Client: This largely helical site mixes greasy side chains with arginines and lysine, so an antibody Fv must cover nonpolar surface while accommodating positive charge. The target is a DUF3489 domain-containing protein from Rhodobacterales.

Target: MIIDPKSKTKVQASKPTGQKLTRQQQLAKLLCRKSGASVAQIQKAFGWQPHTARAAISMLRKGGMAIERTDTGKGPVYGAASEG

Starting Fv: VH: QVQLVQSGAEVKKPGSSVKVSCKASGGSINDYAIGWVRQAPGQGLEWVGSVIAKAEITNYARKFQGRVTITADKSSNIAYMELTSLRFEDTAVYYCARGAGFESEYDPDDYYFVFDVWGQGTTVTVSS VL: QSALTQPPSASGSPGQSVTISCTGTYNDVRRLNYVSWYQQHAGKVPKLMIFEVSKRPSGVPDRFSGSKSGNTASLTVSGLQAEDEADYYCSSRGSSPEPIVFGGGTKLTVL

Backbone model:
């Protein structure tokens, strides 16, 4: 299966104008930022416990989204994988 | 103590849709996944898909992608599975199950689920 | 396709030990670190017996044990009893995008 920016979790044919993004789309967008997101940032953005944030990252990855972990001095940061 | 109670049996025609409900009692689904597993007559268990109720994030088995929608209503403590474009081979008992989540001891980036509480099953029969 | 292969049947006499195998179709032994086992009596719902290879949920007797070696996970039922007659399914993570896959099941008969 191709693990490109178009993950299998993005199966909608179009983006409806005027409708809000799903939680899944919101999380994917957050991870696609240049800075990515830590577990704490995901928790703050959605009001989730740490285990919910970790489960959500894992579910997106298992659904085909290429997500990389980058270890930093302040802990791990998760982001959309660059090419390669 | 947590129990999952599913909606009743359904008889459907090919090409139609079915929506099965799964209500949790004795506990909240908000900290768990709800998975859907089916079993055709005389056959084994087959995972259909799962939702993380609080996050509203889903995964579906490749076989069902495009025909299944799994949702959770956090306020009512009910999860749903809707399967469209029904075929004769969709005849099965459909179970909902609570996915207890664990951090992997082997890969810190992995979080996995095991199904520790099961609903009673909902028989869906596709017949012309 | 299922990534987990089980024998369709197994049998033993009361008091004996029986081992049920669950073999991956891929050579990534890390996926077998997530193996769980479910018991299903005829007409009943599945019950979790083993998770993460060898861990038993509360209430599961220690005569049910799990292990893995190479690309094969195993469920061993020692001290076989009549009530152990059931179908047994292994489960683990599948290839992306399927985080969960079940083996085909093994019917255990107590002779």
């Amino acid at each position: 299966m191709i693990i490109d920016p178009k993950s299998k979790t993005k199966v909608q044919a179009s983006k409806p104008t005027g409708q809000k993004l799903t939680r899944q789309q919101q999380l994917a967008k957050l991870l696609c930022r240049k800075s990515g997101a830590s577990v704490a940032q995901i928790q703050k953005a959605f009001g989730w416990q740490p285990h919910t944030a970790r489960a959500a990252i894992s579910m997106l990855r298992k659904g085909g989204m290429a997500i990389e972990r980058t270890d930093t001095g302040k802990g791990p940061v998760y982001g959309a994988a660059s090419e390669g | 103590q947590v129990q999952l109670v599913q909606s009743g049996a359904e008889v459907k025609k090919p090409g139609s849709s079915v929506k099965v409900s799964c209500k949790a009692s004795g506990g909240s689904i908000n900290d768990y996944a709800i998975g859907w597993v089916r079993q055709a007559p005389g056959q084994g268990l087959e995972w259909v898909g799962s939702v993380i109720a609080k996050a509203e994030i889903t995964n579906y088995a490749r076989k069902f992608q495009g025909r299944v929608t799994i949702t959770a209503d956090k306020s009512s403590n009910i999860a749903y599975m809707e399967l469209t474009s029904l075929r004769f081979e969709d005849t099965a008992v459909y179970y909902c199950a609570r996915g207890a989540g664990f951090e992997s001891e082997y890969d810190p980036d992995d979080y996995y689920f095991v199904f520790d509480v099961w609903g009673q099953g909902t028989t869906v029969t596709v017949s012309s | 396709q299922s990534a987990l292969t089980q024998p369709p049947s197994a049998s033993g006499s009361p008091g004996q030990s029986v081992t049920i195998s669950c073999t991956g179709t891929y050579n990534d032994v890390r996926r077998l670190n997530y193996v769980s086992w479910y018991q299903q009596h005829a007409g009943k719902v599945p019950k979790l017996m083993i998770f993460e290879v060898s861990k038993r949920p509360s209430g599961v007797p220690d005569r049910f044990s799990g292990s893995k070696s190479g690309n094969t996970a195993s469920l061993t039922v020692s001290g076989l009893q009549a009530e152990d007659e059931a179908d047994y399914y292994c489960s683990s993570r599948g290839s992306s995008p399927e985080p969960i896959v079940f083996g085909g099941g093994t019917k255990l008969t107590v002779l």

Consultant: Every structure and binding effect here comes from computation, not measurement. Numbering is sequential along each chain. Binder residues are marked heavy or light; the others are the target's.

Client: Is binding up, down or flat after heavy I52V?

Consultant: Flat, by prediction. In CDR-H2, heavy Ile52 rests against Ala55 and Met59. Valine, one carbon smaller, keeps only Met59, which apparently suffices. The starting design remains the baseline, which changes only when a design beats it.

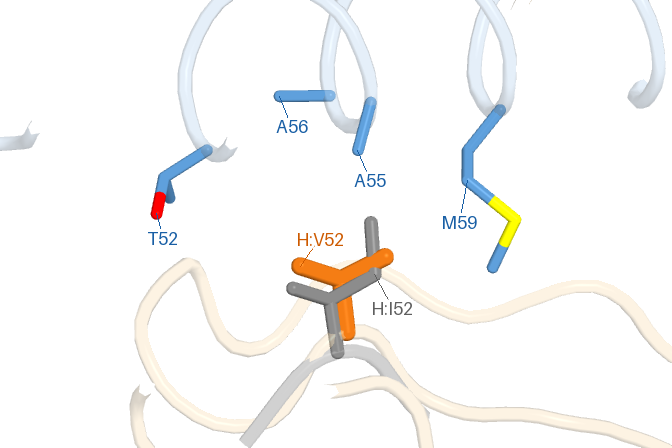
Heavy I52V beside target Ala55 and Met59, with the old side chain gray, the new one orange and target residues blue. The close-ups each come from a single predicted structure, whose polar contacts are dashed; the text goes by what most predictions agree on, which may be fewer bonds.

Client: Is heavy D31Y deleterious to binding?

Consultant: Yes, it is predicted to be. Heavy Asp31 in CDR-H1 only grazes His51, and with tyrosine the complex has no reliable arrangement. Added bulk or lost negative charge could be responsible.

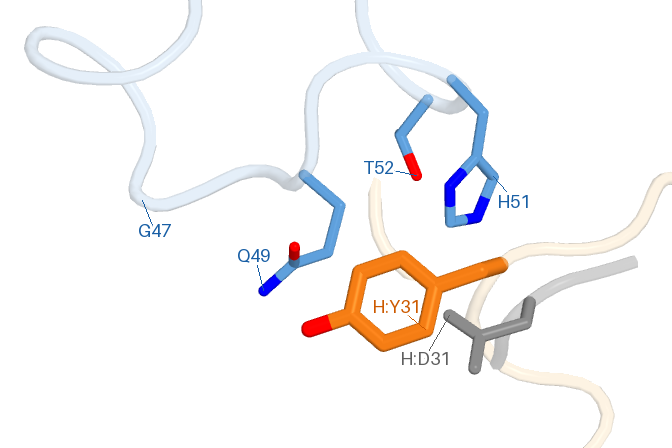
Heavy D31Y laid onto the baseline's pose, near target Gln49, His51 and Thr52.

Client: Would swapping the baseline for heavy I57L improve our hit?

Consultant: No, expect a setback. Heavy Ile57 in CDR-H2 lies against Gln24 and Ala56, while the leucine design cannot be placed confidently. The two residues are similarly greasy, so branching may matter.

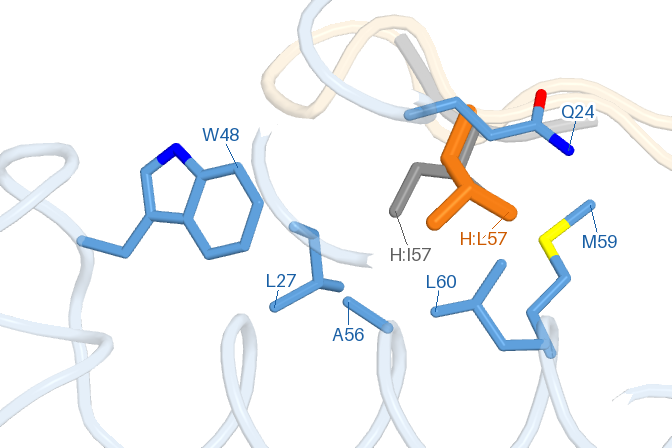
Heavy I57L among target Gln24, Ala56, Met59 and Leu60.

Client: Is the design with heavy G99L and light P99L a better binder?

Consultant: Yes, far better in the prediction, and it becomes the baseline. Heavy position 99 in CDR-H3 has no consistent target contact before or after, and light Leu99 in CDR-L3 meets Lys62 as proline does.

The contacts change elsewhere. Heavy Ile52 reaches Ala56, heavy Pro108 gains a backbone hydrogen bond to Arg69, and heavy Asp109 moves its salt bridge from Arg69 to Arg61, losing its hydrogen bond to Tyr78. Heavy Asp110 loses its bridge to Lys62. Replacing flexible glycine and rigid proline may reshape the loops, but neither mutation can take the credit alone.

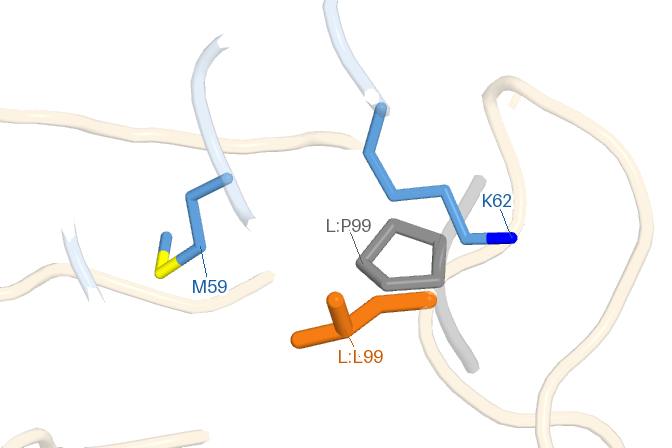
Light P99L beside target Met59 and Lys62.

Client: Is heavy K54P likely to hurt the interaction?

Consultant: Yes, the predicted harm is large. Heavy Lys54 in CDR-H2 leans on Trp48, whereas proline meets Thr52 instead. Lysine's long carbon stem may suit the aromatic ring better, and proline may also strain the loop.

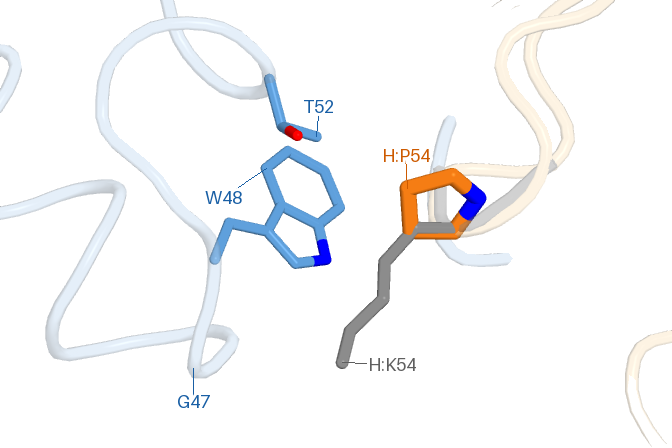
Heavy K54P near target Gly47, Trp48 and Thr52.

Client: Up, down or flat after heavy A55G?

Consultant: Predicted binding is sharply down. Heavy Ala55 in CDR-H2 also touches Trp48, and glycine trades that for a hydrogen bond between its backbone and that of Gln24. Heavy Glu103 gains packing against Arg54, but the missing methyl and a looser loop probably cost more.

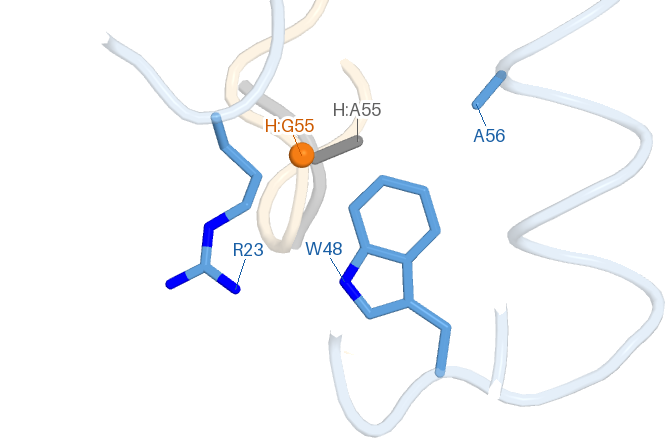
Heavy A55G near target Arg23, Trp48 and Ala56.

Client: Is heavy D109N with light L99I deleterious?

Consultant: Yes, severely, as modelled. Heavy Asp109 in CDR-H3 makes a salt bridge with Arg61 and backbone hydrogen bonds to Arg54 and Arg61. Asparagine retains only the packing against Arg69, and heavy Pro108 loses its bond there. Light Ile99 still meets Lys62. The lost charge is a plausible cause, though the mutations are not separated.

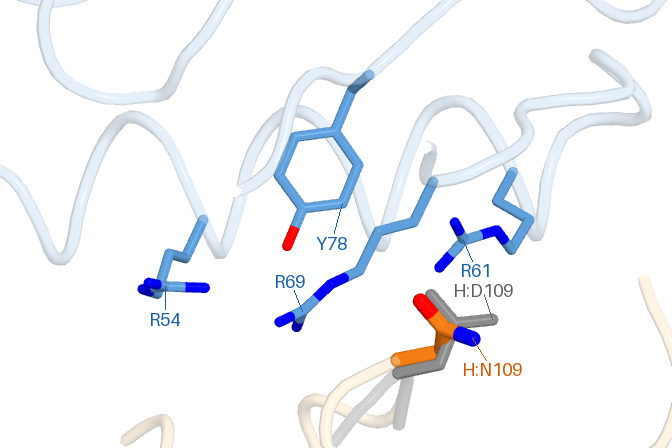
Heavy D109N among target Arg54, Arg61, Arg69 and Tyr78.

Client: Would combining heavy K54P and heavy I57L improve our hit?

Consultant: No, it is a major predicted setback. Heavy Pro54 keeps Trp48 this time and adds Thr52, while heavy Leu57 meets Gln24, Ala56, Met59 and Leu60, just as isoleucine does in the current baseline. Heavy Glu103 also gains packing against Arg54. These contacts don't explain the drop, but each mutation also fares poorly alone.

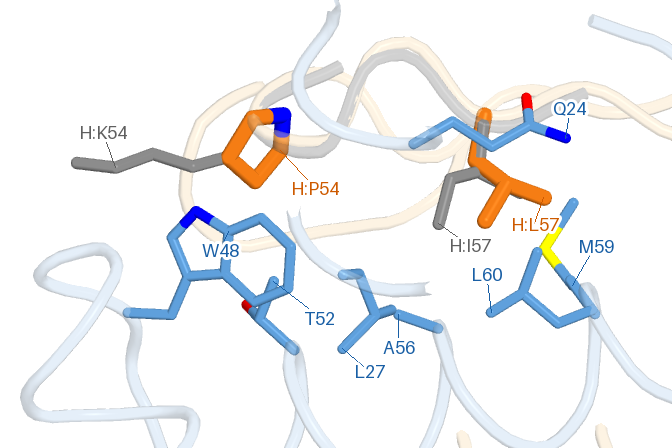
Heavy K54P and heavy I57L near target Gln24, Trp48, Thr52 and Met59.

Client: Is the heavy D109R design a better binder than the baseline?

Consultant: No, it is predicted to be much poorer, with no dependable pose. Arginine puts positive charge where aspartate pairs with Arg61 and adjoins Arg54 and Arg69, so repulsion is plausible. Together with the asparagine design, this suggests that the position needs an acid.

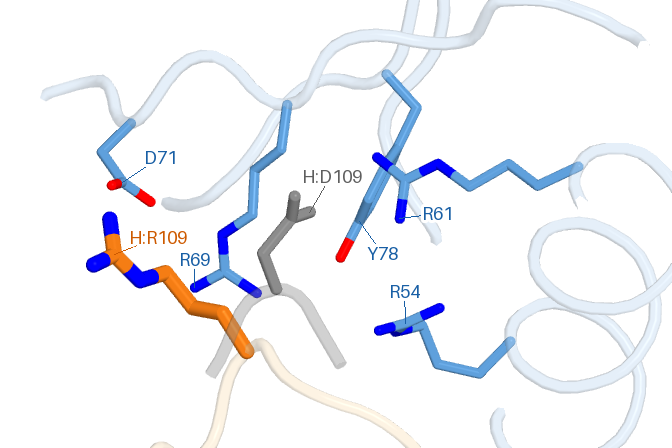
Heavy D109R laid onto the baseline's pose, among target Arg54, Arg61 and Arg69.

Client: Is light S96F likely to hurt?

Consultant: Yes, the computed interaction suffers badly. Light Ser96 in CDR-L3 sits against Lys62 and hydrogen-bonds to its backbone. Phenylalanine spreads across Lys62, Gly63 and Gly64 but has no hydroxyl to make that bond. At this helix end, a small polar group seems worth more than broader coverage.

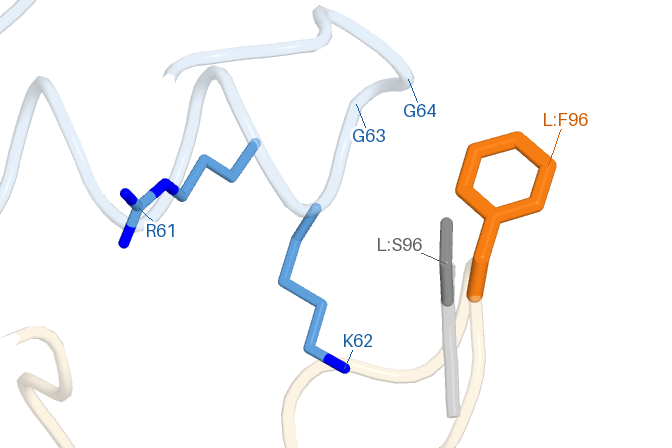
Light S96F beside target Lys62, Gly63 and Gly64.

Client: Which way does binding go after heavy E103L?

Consultant: Far down, by prediction. Heavy Glu103 in CDR-H3 forms a salt bridge with Arg54. Leucine still touches that arginine but cannot balance its charge. The Fv shifts on the target, and heavy Asp109 loses its backbone hydrogen bond to Arg61, so the bridge may help position the whole loop.

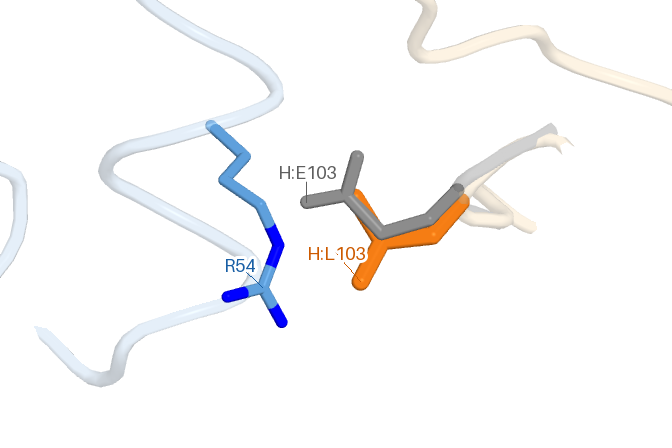
Heavy E103L beside target Arg54.

Client: Is heavy I57T deleterious?

Consultant: Yes, strongly so in the prediction. Heavy Ile57 fits among Gln24, Ala56, Met59 and Leu60, and the threonine design finds no convincing placement. Threonine branches like isoleucine but is smaller and polar. Given the leucine result, this mostly greasy patch seems to need both the shape and the nonpolar bulk.

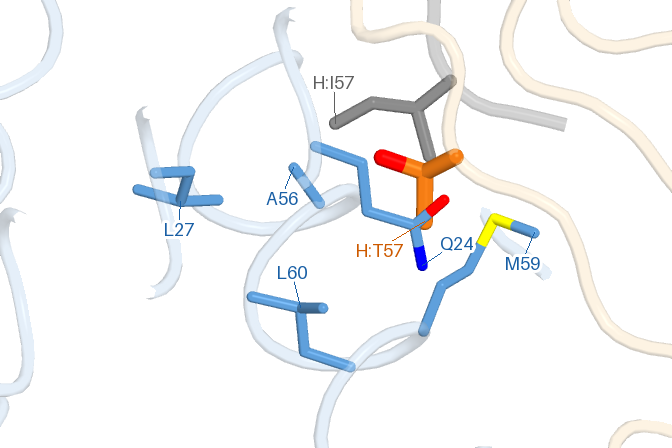
Heavy I57T among target Gln24, Ala56, Met59 and Leu60.

Client: Would switching to heavy Y111H be an improvement?

Consultant: No, expect a large setback. Heavy Tyr111 in CDR-H3 lies along Arg54, Ala55 and Ser58. With histidine the pose is uncertain, so its contacts cannot be read. The smaller, more polar ring may cover this stretch of helix less well.

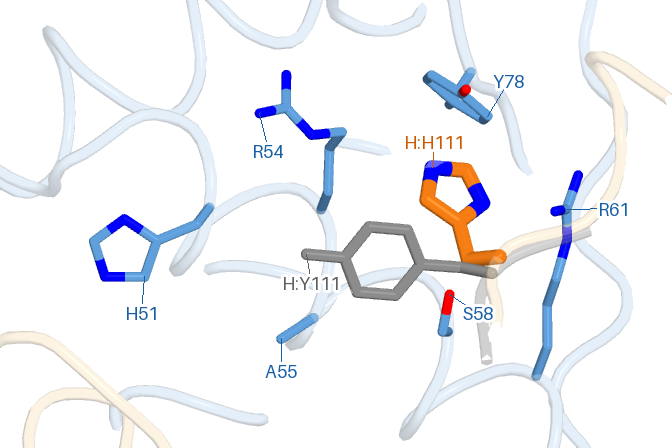
Heavy Y111H beside target Arg54, Ala55 and Ser58.

Client: Does heavy N59F with light G94P make a better binder?

Consultant: No, a far poorer one, as modelled. Heavy Asn59 in CDR-H2 rests on Met59 and hydrogen-bonds to its backbone, while the backbone of light Gly94 in CDR-L3 bonds to Lys62. The new design has no trustworthy pose. Phenylalanine lacks the amide, and proline restricts the backbone, so either or both could be responsible.

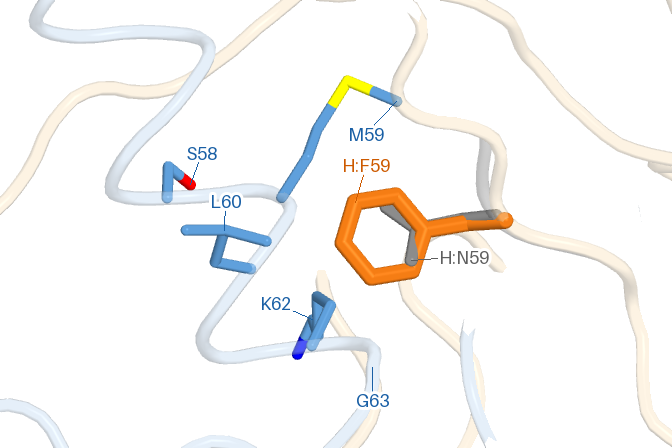
Heavy N59F laid onto the baseline's pose, near target Met59 and Lys62.

Client: Is heavy D110E likely to hurt the interaction?

Consultant: No, it is predicted to help, and it joins the baseline. Aspartate and glutamate at this CDR-H3 position both merely brush Arg54, though heavy Asn59 gains contact with Lys62. The longer side chain might place its charge better near this basic surface, but the contacts offer no clear explanation.

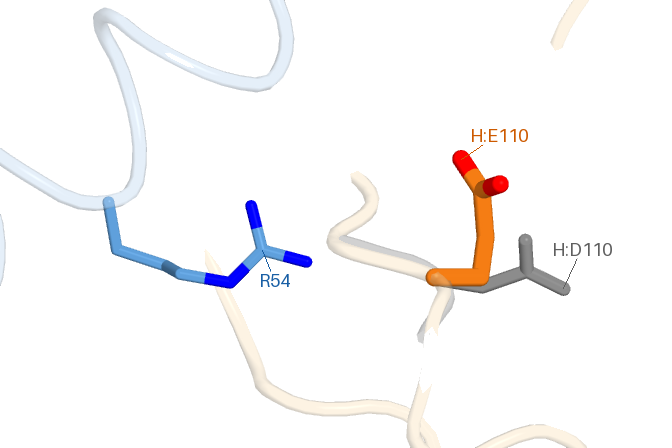
Heavy D110E near target Arg54.

Client: Up, down or flat after heavy A55P?

Consultant: Predicted binding is steeply down. Heavy Ala55 tucks against Trp48, and the proline design cannot be positioned reliably. Since glycine also fares badly, the loop may need a small side chain on a backbone that is neither loosened nor locked.

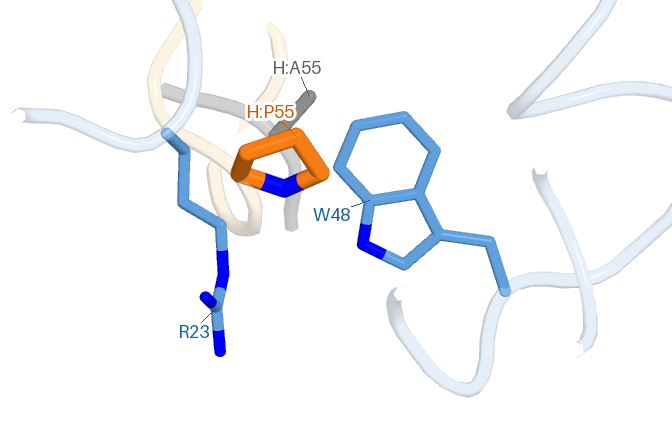
Heavy A55P laid onto the baseline's pose, near target Arg23 and Trp48.

Client: Is heavy Y32D deleterious?

Consultant: No, it is predicted to be advantageous, and it is carried forward. Heavy Tyr32 in CDR-H1 makes no lasting target contact, whereas aspartate hydrogen-bonds to His51. Neighbouring heavy Asp31 gains packing against Gln49 and a backbone hydrogen bond to Thr52. Heavy Asn59 lets go of Lys62 and heavy Phe113 of Met59, but engaging CDR-H1 apparently outweighs those losses.

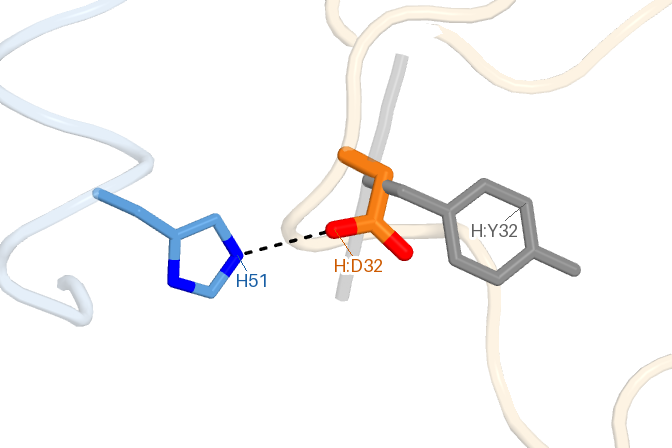
Heavy Y32D beside target His51.

Client: Would heavy N59G with heavy Y111G improve our hit?

Consultant: No, the computed setback is large. Heavy Gly59 only skims Met59, without asparagine's hydrogen bond, and heavy Gly111 just grazes Ser58 where tyrosine covers Arg54, Ala55 and Ser58. Heavy Asp109 loses its bridge to Arg61, although heavy Lys54 gains a hydrogen bond to the Gly47 backbone. Removing both side chains probably leaves gaps, but their separate costs are unknown.

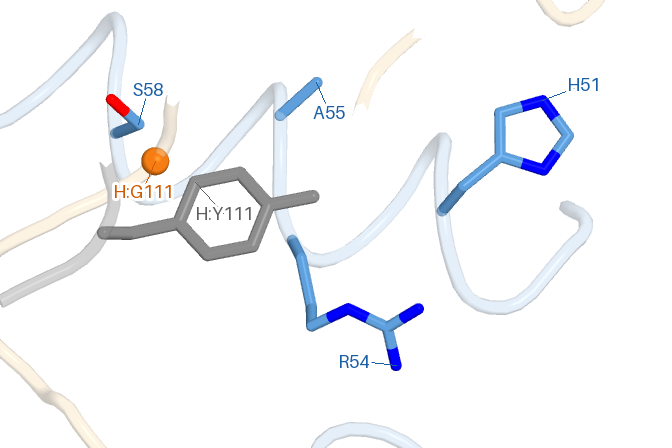
Heavy Y111G beside target Arg54, Ala55 and Ser58.

Client: Which design comes out best overall?

Consultant: The one carrying heavy Y32D, heavy G99L, heavy D110E and light P99L. It is predicted to bind far better than the start, with a confidently modelled interface.

Final Fv: VH: QVQLVQSGAEVKKPGSSVKVSCKASGGSINDDAIGWVRQAPGQGLEWVGSVIAKAEITNYARKFQGRVTITADKSSNIAYMELTSLRFEDTAVYYCARLAGFESEYDPDEYYFVFDVWGQGTTVTVSS VL: QSALTQPPSASGSPGQSVTISCTGTYNDVRRLNYVSWYQQHAGKVPKLMIFEVSKRPSGVPDRFSGSKSGNTASLTVSGLQAEDEADYYCSSRGSSPELIVFGGGTKLTVL

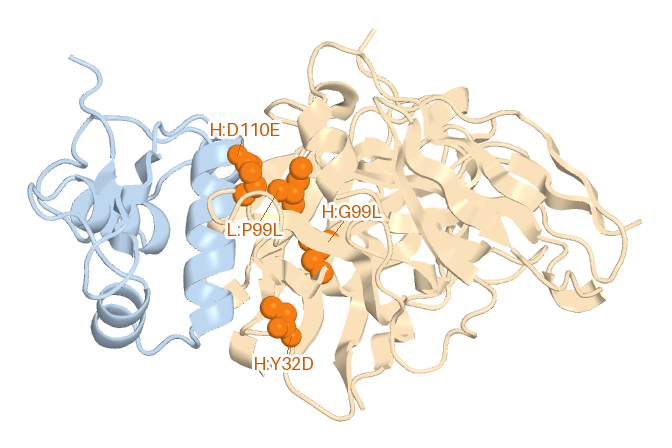
The whole final complex, with the target pale blue, the binder pale orange and side chains that differ from the start as orange spheres.

Client: What does this target want from a binder?

Consultant: The predictions favor acids around a closely fitted nonpolar centre. Heavy Glu103 and heavy Asp109 pair with Arg54 and Arg61, and heavy Asp32 bonds to His51. In the centre, they favor isoleucine at heavy 57 against Ala56, Met59 and Leu60, tyrosine at heavy 111 along the helix, and heavy Lys54 and heavy Ala55 against Trp48. Heavy 52 accepts isoleucine or valine.

Small polar side chains at heavy 59 and light 96 appear to suit the target's exposed backbone. The leucines at heavy and light 99 are favored as a pair, and glutamate is preferred at heavy 110, perhaps for indirect reasons.

The predictions argue against removing or reversing the salt-bridging charges, putting proline at heavy 54 or proline or glycine at heavy 55, shrinking heavy Tyr111, and placing bulky rings at heavy 31 or light 96.